# Editing an antibody Fv against a DUF7210 protein

The target is a DUF7210 domain-containing protein from Fusobacteriaceae: MKKCKVKITAIEYKGKIYKPGEIIQLDDKDAEDLIKSDFVTEIKSQFQEEKTPEELAFEKRRKELDDLNISELKEIAEDMDLELKVTRKAEIIEVIIEAEDEL

The starting antibody Fv is: VH: QVQLVQSGAEVKKPGSSVKVSCKASGYTFENYFIEWVRQAPGQGLEWMGIIDPSGVLPDYNQRFKGRVTITADESTSTAYMELSSLRSEDTAVYYCARSDTDGGGYFDLWGQGTLVTVSS VL: DIVMTQTPLSLSVTPGQPASISCRSSQSLLHENGKTMLHWYLQKPGQSPQLLIYEVSNRFSGVPDRFSGSGSGTDFTLKISRVEAEDVGVYYCMQSLSSPVTFGQGTKLEIK

Computed backbone of the complex, before any changes:
Amino acid sequence: MKKCKVKITAIEYKGKIYKPGEIIQLDDKDAEDLIKSDFVTEIKSQFQEEKTPEELAFEKRRKELDDLNISELKEIAEDMDLELKVTRKAEIIEVIIEAEDEL
Amino acid sequence: QVQLVQSGAEVKKPGSSVKVSCKASGYTFENYFIEWVRQAPGQGLEWMGIIDPSGVLPDYNQRFKGRVTITADESTSTAYMELSSLRSEDTAVYYCARSDTDGGGYFDLWGQGTLVTVSS
Amino acid sequence: DIVMTQTPLSLSVTPGQPASISCRSSQSLLHENGKTMLHWYLQKPGQSPQLLIYEVSNRFSGVPDRFSGSGSGTDFTLKISRVEAEDVGVYYCMQSLSSPVTFGQGTKLEIK
């Protein structure tokens, strides 16, 4: 049994009519068919692993760097004596973070 | 008004080089990367490289193994792509495009393309 | 290199009908800054490519709202709710997460 949300078309299932936005419980095969046909969206529980303090620190640092423009990021790399071999902002950020982690 | 205008079509012999220009107008040249993409006849798109005109820092697709050189001239708002040691397989339309330095690397403006034909 | 795989490679659609194009990447396109580096282009016959959708689902300026993008991780879709004659051309997905930038093989859309 899978829990799904009805999209834009009402569905009749096992003698009951489900309107758009309603929650419906479907047998696994029926859910697979209706998801594939884009009539429903599966509602899944998602596990989120707790992030370690180290992971949280990297996320915070990435956000700080992403708020800078590319000229500011190049200044940080220069101040660290990094030789940039990448051009894009996202790549430069990862070079900076890796270098900071090695310090 | 905002446009990238490329140099005209070229016919080259194997073993020679070609240099395609890409002139920007209607926007601040230094605020965008210039990217180069080629398309062989009837084929898909192949990325060649990128340059930051403000920092003159190119990055290349390693498939070209040093045959490609990308440069920029801020004073003329023009980027250049030079491909050396040409082969018949290099026959393609060569495009320049720009990408926002703060964006996710998508190309929001393309030049008209330059046909380079390599034949004996 | 990140391999980008499009399906179908060719699509023939009756005007006014929907169309859907799939793009899969050989690895996740999610950057740790929270953005997913997947973009869609249309190359009309005899023209340069033009941007349709950037970062999965954002329509570029001037792109009709009948175009929409969705997906995450490695699995992405471009949808056209009602195909018009001007939509003919070759559609490409592109990843910009890592160098080299790579494109899908293209999907040729025709009117039947």

The site combines helical residues, including Arg62, Ile70, Lys74, Lys89, Ala90, Glu91 and Glu94, with a loop carrying Leu84, Val86, Thr87 and Arg88. Target residues have no prefix, while H: and L: mark the antibody's heavy and light chains, each numbered sequentially. The structures and binding effects described here may be plausible, but they are computed, not measured.

Each candidate is made from the running best and compared with it, beginning with the starting Fv.

## H:Thr101→Ile

Q: H:Thr101, in CDR-H3, rests against Ile70. How does the more hydrophobic isoleucine fare?

A: Predicted affinity decreases, and no reliable binding pose emerges. Although Ile70 is nonpolar, this position may need threonine's smaller size or its hydroxyl.

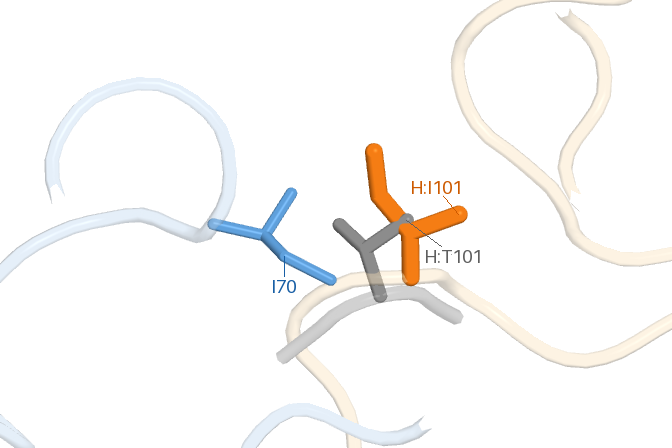
H:Thr101→Ile beside Ile70, with the old side chain gray, the new one orange and the target blue. Here and below, any dashes link polar atoms that lie close in one sampled model; some don't hold up in repeat predictions, and the text doesn't count them.

## H:Phe107→Lys

Q: H:Phe107, in CDR-H3, has no consistent contact with the target. What does lysine do here?

A: It decreases predicted affinity and leaves the pose uncertain. Direct contacts do not explain this, but the ring may support the loop or the pairing of the chains.

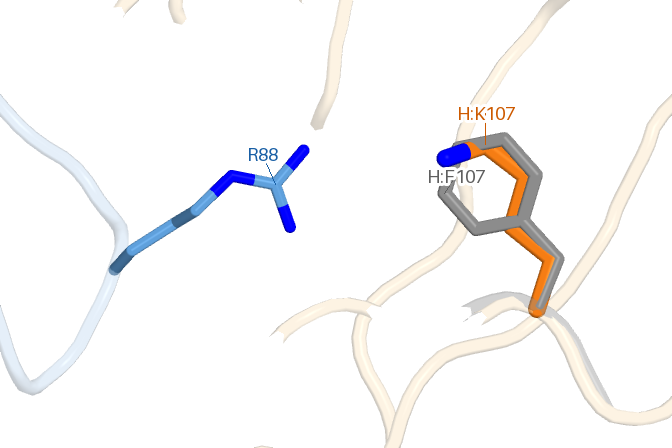
H:Phe107→Lys overlaid on the earlier pose, with Arg88.

## H:Thr101→Leu

Q: What if leucine takes the place of H:Thr101 against Ile70?

A: Predicted affinity decreases sharply, with no dependable pose. Both larger, nonpolar replacements lose to threonine, suggesting a preference for something small or polar.

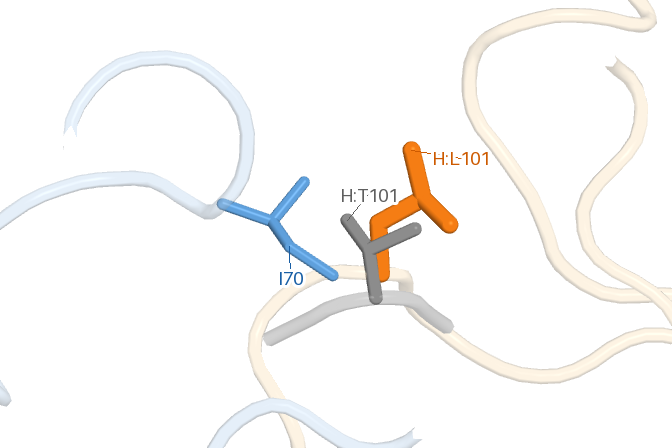
H:Thr101→Leu beside Ile70.

## H:Gly105→Arg

Q: H:Gly105, in CDR-H3, only grazes Arg88. What follows when it becomes arginine?

A: A large decrease in predicted affinity follows, and the Fv cannot be placed reliably. A bulky cation may crowd and repel Arg88, or the loop may need glycine's flexibility.

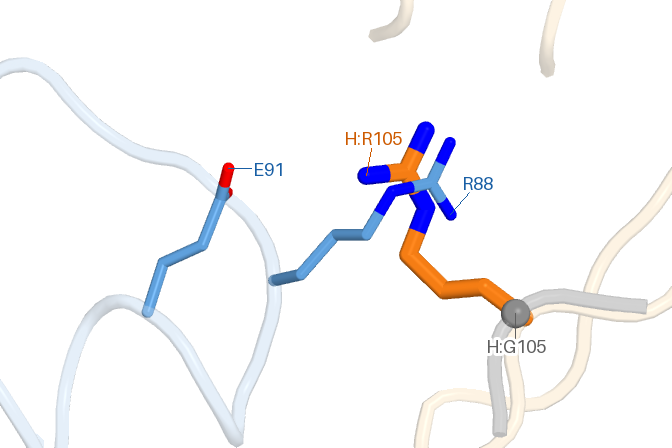
H:Gly105→Arg overlaid on the earlier pose, with Arg88 and Glu91.

## H:Leu57→Asp/H:Gly104→Arg

Q: H:Leu57, in CDR-H2, makes a backbone hydrogen bond to Thr87, while H:Gly104, in CDR-H3, has no lasting target contact. How do aspartate and arginine compare?

A: Together they decrease predicted affinity greatly, leaving no clear pose. Aspartate may sit poorly by the target loop's nonpolar residues, or arginine may distort CDR-H3. The effects cannot be separated.

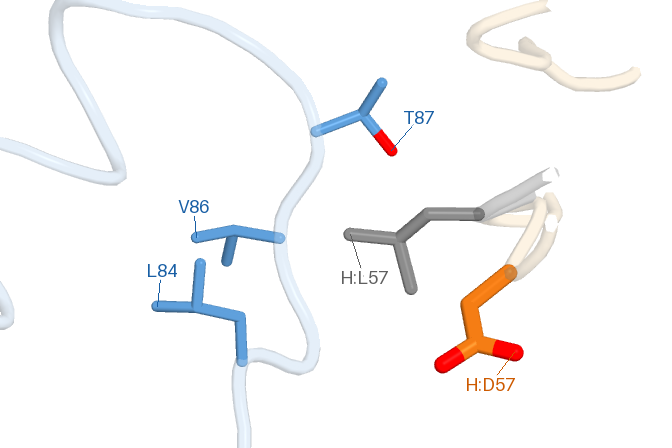
H:Leu57→Asp overlaid on the earlier pose, with Leu84, Val86 and Thr87.

## H:Phe33→Tyr

Q: H:Phe33, in CDR-H1, lies against Ile70, Thr87 and Arg88. What does adding a hydroxyl to its ring do?

A: Predicted affinity increases, and this candidate becomes the running best. Tyrosine keeps the packing and hydrogen-bonds to the backbone of Thr87 and Lys89, which probably explains the gain. Elsewhere, H:Leu57 meets Lys74, H:Asp59 no longer sits near the like-charged Glu91, and L:His31 leaves Ala90.

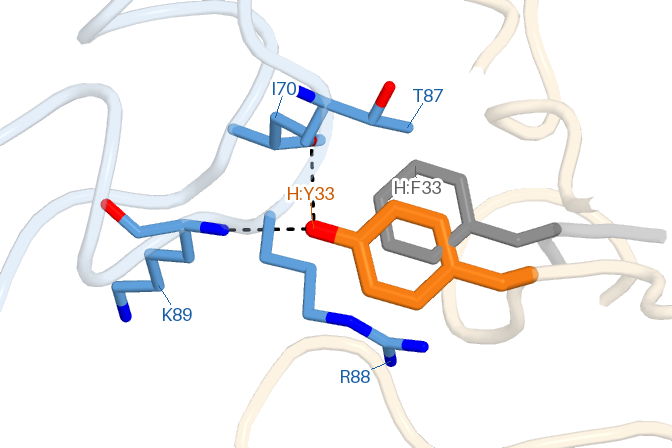
H:Phe33→Tyr with Ile70, Thr87, Arg88 and Lys89.

## H:Ile50→Glu/H:Asp52→Asn

Q: In CDR-H2, H:Ile50 contacts Thr87 and Arg88, and H:Asp52 forms a salt bridge with Lys74. What happens when the first becomes acidic and the second neutral?

A: Predicted affinity decreases steeply, and the pose is unresolved. Asparagine cannot form the salt bridge, and glutamate may bury a charge where nonpolar packing is needed. Either could be responsible.

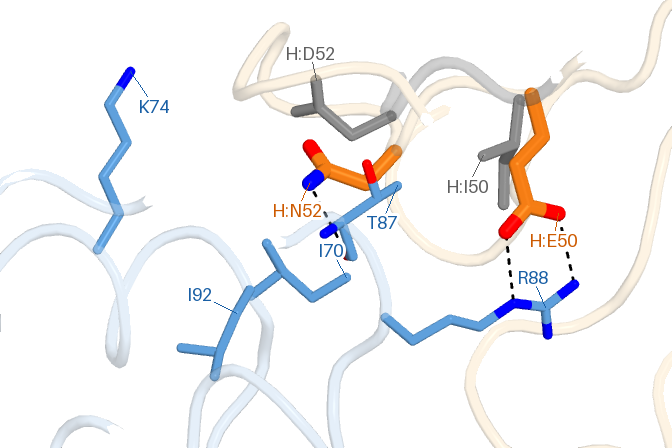
H:Ile50→Glu/H:Asp52→Asn with Ile70, Lys74, Thr87, Arg88 and Ile92.

## H:Tyr33→Leu/L:Leu97→Arg

Q: H:Tyr33 touches Ile70, Thr87 and Arg88 and bonds to the target backbone, whereas L:Leu97, in CDR-L3, has no regular partner. How do leucine and arginine fare in their places?

A: The pair increases predicted affinity, and both edits enter the running best. The pose shifts, with H:Leu33 contacting only Arg88 and L:Arg97 just reaching Glu91. L:His31 now lies against Ala90 and Glu94 and hydrogen-bonds to Glu91, while H:Leu57 leaves Lys74. Closer light-chain engagement may outweigh the lost tyrosine contacts, but neither edit can be credited alone.

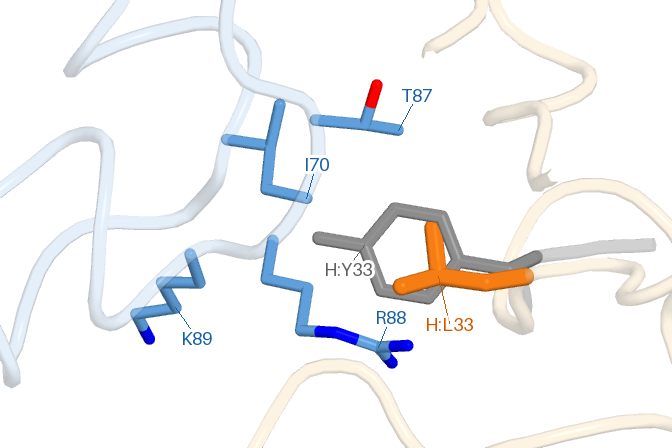
H:Tyr33→Leu with Ile70, Thr87, Arg88 and Lys89.

## H:Leu33→Phe/L:Glu32→Ser

Q: H:Leu33 leans on Arg88. L:Glu32, in CDR-L1, touches Arg62 and the like-charged Glu94, and makes a backbone hydrogen bond to Arg62. What do phenylalanine and serine bring?

A: They bring a large decrease in predicted affinity. Phenylalanine regains Ile70 and Thr87, and serine touches Arg62 and hydrogen-bonds to Glu94. However, L:His31 loses Glu91 and Glu94, and H:Asp59 again approaches Glu91. These indirect costs may exceed the local gains, though which edit causes them is unclear.

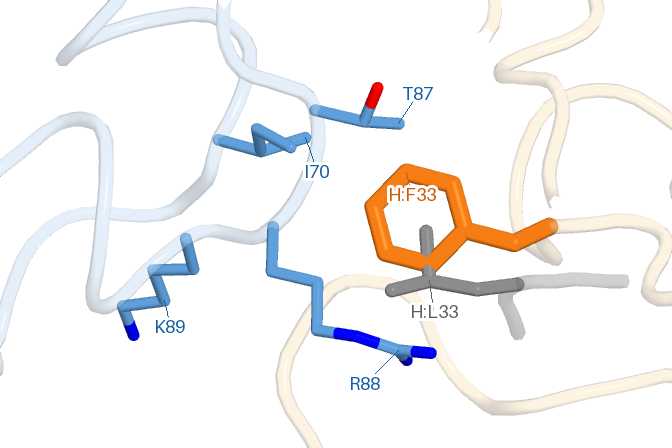
H:Leu33→Phe with Ile70, Thr87, Arg88 and Lys89.

## H:Val56→Asp

Q: H:Val56, in CDR-H2, sits against Lys74 and Thr87. What is the effect of aspartate?

A: Predicted affinity increases, so the edit joins the running best. Aspartate forms a salt bridge with Lys74, and H:Leu57 regains its contact with that residue. Lysine offers both a charged tip and a nonpolar stem, and this arrangement probably suits both.

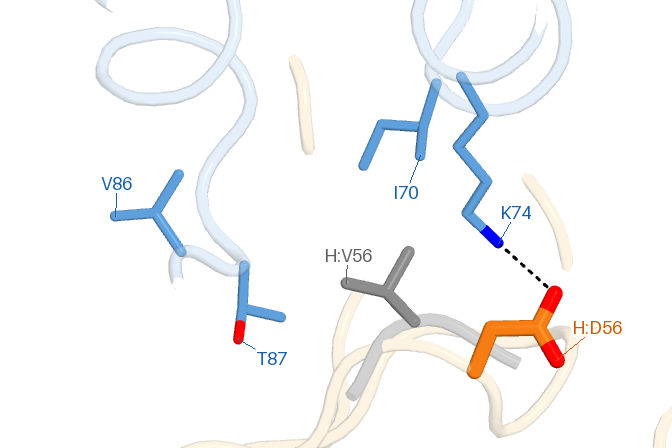
H:Val56→Asp with Ile70, Lys74, Val86 and Thr87.

## H:Ser99→Lys

Q: H:Ser99, in CDR-H3, brushes Arg88. How does lysine compare?

A: Predicted affinity decreases greatly, and no trustworthy pose remains. As with H:Gly105→Arg, a long positive side chain near Arg88 may cause crowding or repulsion.

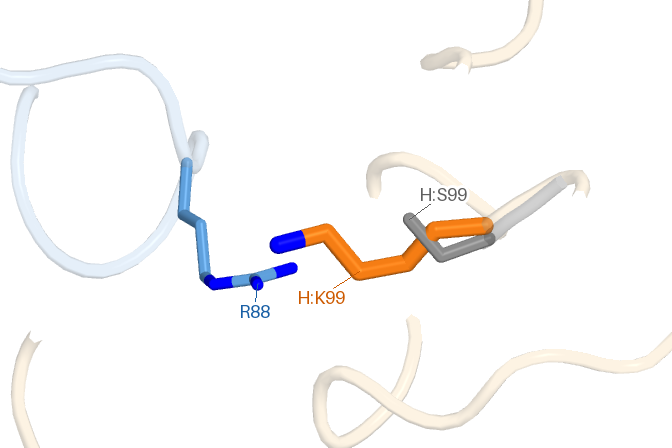
H:Ser99→Lys overlaid on the earlier pose, with Arg88.

## L:Ser96→Thr

Q: L:Ser96, in CDR-L3, has only a glancing contact with Arg88. What does threonine's extra methyl group do?

A: It decreases predicted affinity. Contact with Arg88 stays marginal, but L:Glu32 stops packing against Glu94, and L:Arg97 loses the salt bridge it makes with Glu91 in the running best. The branched side chain may nudge its neighbor out of position.

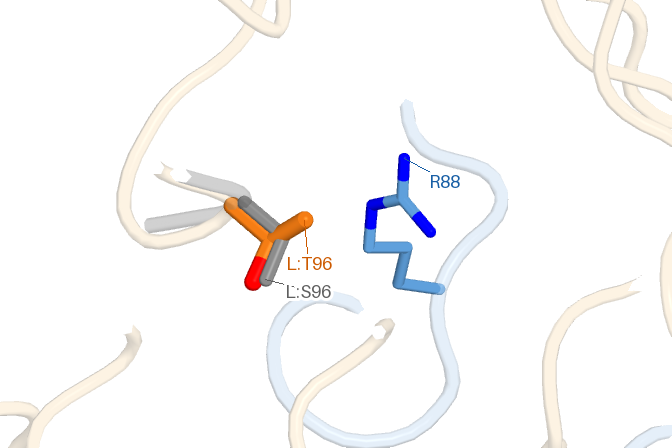
L:Ser96→Thr beside Arg88.

## H:Leu57→Phe

Q: H:Leu57 now nestles against Lys74, Leu84 and Thr87, with a backbone hydrogen bond to Thr87. How does an aromatic ring fare?

A: The result is a decrease in predicted affinity. Phenylalanine keeps the backbone bond and the contacts with Lys74 and Leu84, but loses the packing against Thr87. A hydrogen bond from H:Ser54 to Lys74 also disappears. Leucine's shape seems to fit better.

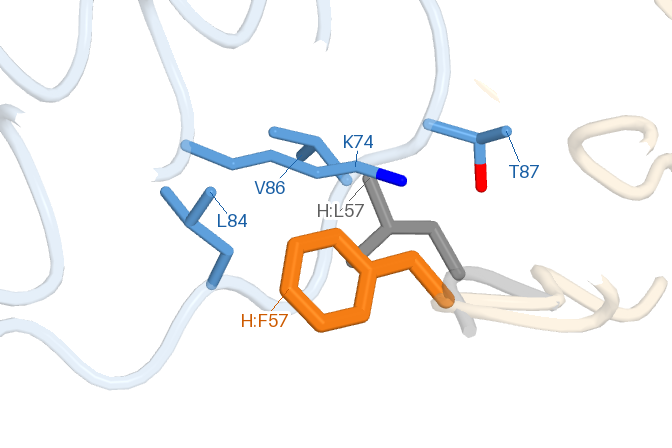
H:Leu57→Phe with Lys74, Leu84, Val86 and Thr87, the old binder overlaid on the new pose.

## H:Asp59→His

Q: H:Asp59, in CDR-H2, scarcely reaches Thr87. What happens with histidine?

A: Predicted affinity decreases sharply. Histidine hydrogen-bonds to Thr87 and the backbone of Leu84, Lys85 and Val86, and rests against the latter two. H:Asp52 gains contact with Ile70, and H:Gly55 a backbone bond to Lys74. Yet Lys74 loses its salt bridges with H:Asp52 and H:Asp56 and its bond with H:Ser54. The new contacts apparently cannot replace that network.

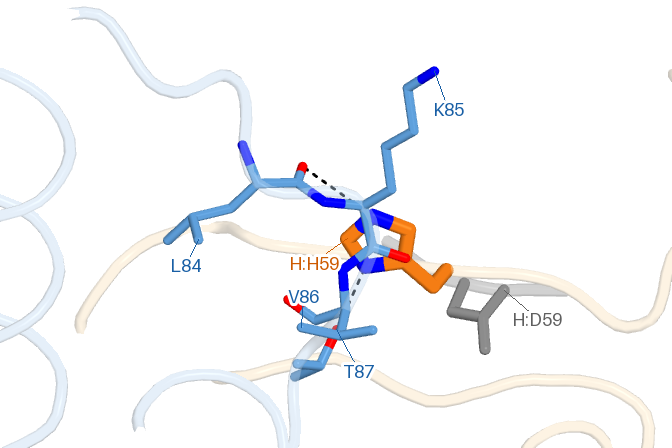
H:Asp59→His with Leu84, Lys85, Val86 and Thr87.

## H:Ile50→Leu/H:Pro58→Thr

Q: In CDR-H2, H:Ile50 lies against Thr87 and Arg88, and H:Pro58 skims Thr87. What do leucine and threonine change?

A: This candidate's predicted affinity decreases. Leucine contacts only Thr87, and threonine remains peripheral. H:Asp56 and H:Leu57 lose Lys74, and H:Leu57 loses its backbone bond to Thr87, although other heavy-chain residues gain contacts with Asn69, Ile70 and Lys89. Either the altered branching or the loss of proline's rigidity may unseat CDR-H2.

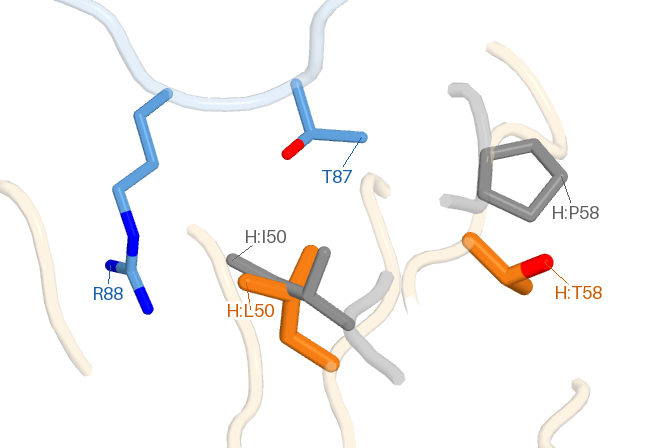
H:Ile50→Leu/H:Pro58→Thr with Thr87 and Arg88.

## H:Leu33→Pro

Q: H:Leu33 rests on Arg88. What does proline do at this CDR-H1 position?

A: Proline decreases predicted affinity. It leaves Arg88 and only grazes Ile70. H:Asn31 gains Asn69 and H:Pro53 gains Ile70, but H:Thr101 loses Ile70 and H:Asp102 loses its salt bridge with Lys89. The short, constrained residue may change how the heavy-chain loops meet the target.

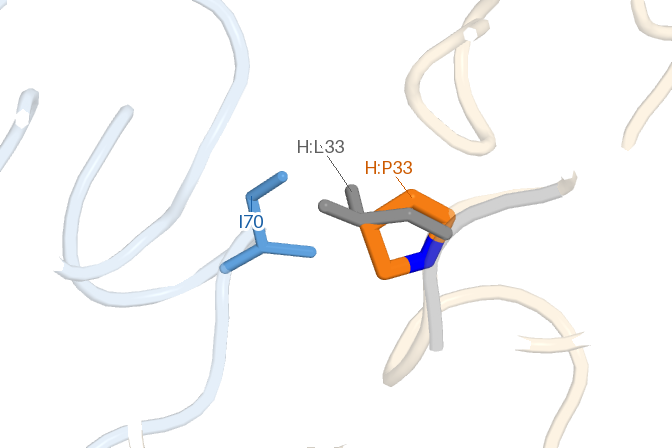
H:Leu33→Pro with Ile70, the old binder overlaid on the new pose.

## H:Asp56→Pro/L:Arg97→Phe

Q: H:Asp56 forms a salt bridge with Lys74, as L:Arg97 does with Glu91. How do proline and phenylalanine compare?

A: Predicted affinity decreases by a wide margin. Neither new residue holds a target contact, and the hydrogen bonds from H:Ser54 to Lys74 and from L:His31 to Glu91 vanish. Lost charge pairing is the likely cause, though each edit's share is unknown.

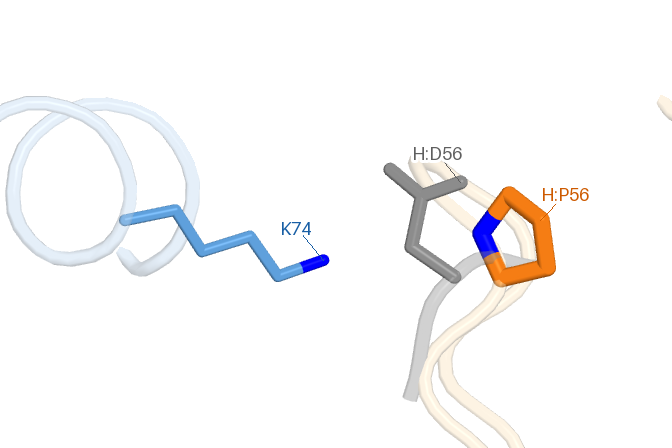
H:Asp56→Pro beside Lys74.

## H:Phe33→Leu/H:Val56→Asp/L:Leu97→Arg

The best design overall carries these edits and shows a large increase in predicted affinity over the start: VH: QVQLVQSGAEVKKPGSSVKVSCKASGYTFENYLIEWVRQAPGQGLEWMGIIDPSGDLPDYNQRFKGRVTITADESTSTAYMELSSLRSEDTAVYYCARSDTDGGGYFDLWGQGTLVTVSS VL: DIVMTQTPLSLSVTPGQPASISCRSSQSLLHENGKTMLHWYLQKPGQSPQLLIYEVSNRFSGVPDRFSGSGSGTDFTLKISRVEAEDVGVYYCMQSRSSPVTFGQGTKLEIK

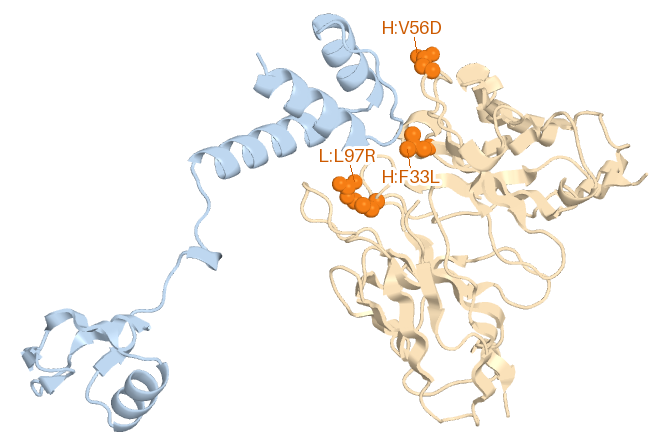
The whole final complex, with the target pale blue, the binder pale orange and side chains that differ from the start as orange spheres.

## What this target wants from a binder

The predictions favor matched charges around a snugly packed target loop. Lys74 takes acidic partners at H:Asp52 and H:Asp56, supported by H:Ser54. Arg88 pairs with H:Glu35 and Lys89 with H:Asp102, although neither antibody position is varied here. Glu91 takes the positive L:Arg97 and a hydrogen bond from L:His31.

For packing, they favor medium-sized aliphatic side chains: H:Leu33 on Arg88, H:Ile50 on Thr87 and Arg88, and H:Leu57 across Lys74, Leu84 and Thr87. Tyrosine also improves on phenylalanine at H:33, and leucine's gain over tyrosine is seen only together with L:Arg97. Beside Ile70, the small, polar H:Thr101 is preferred.

The predictions argue against long positive side chains near Arg88, replacing H:Phe107 with lysine, proline at H:33, and extra bulk at H:57, H:101 or L:96. They also disfavor gaining new contacts at the expense of the salt bridges to Lys74.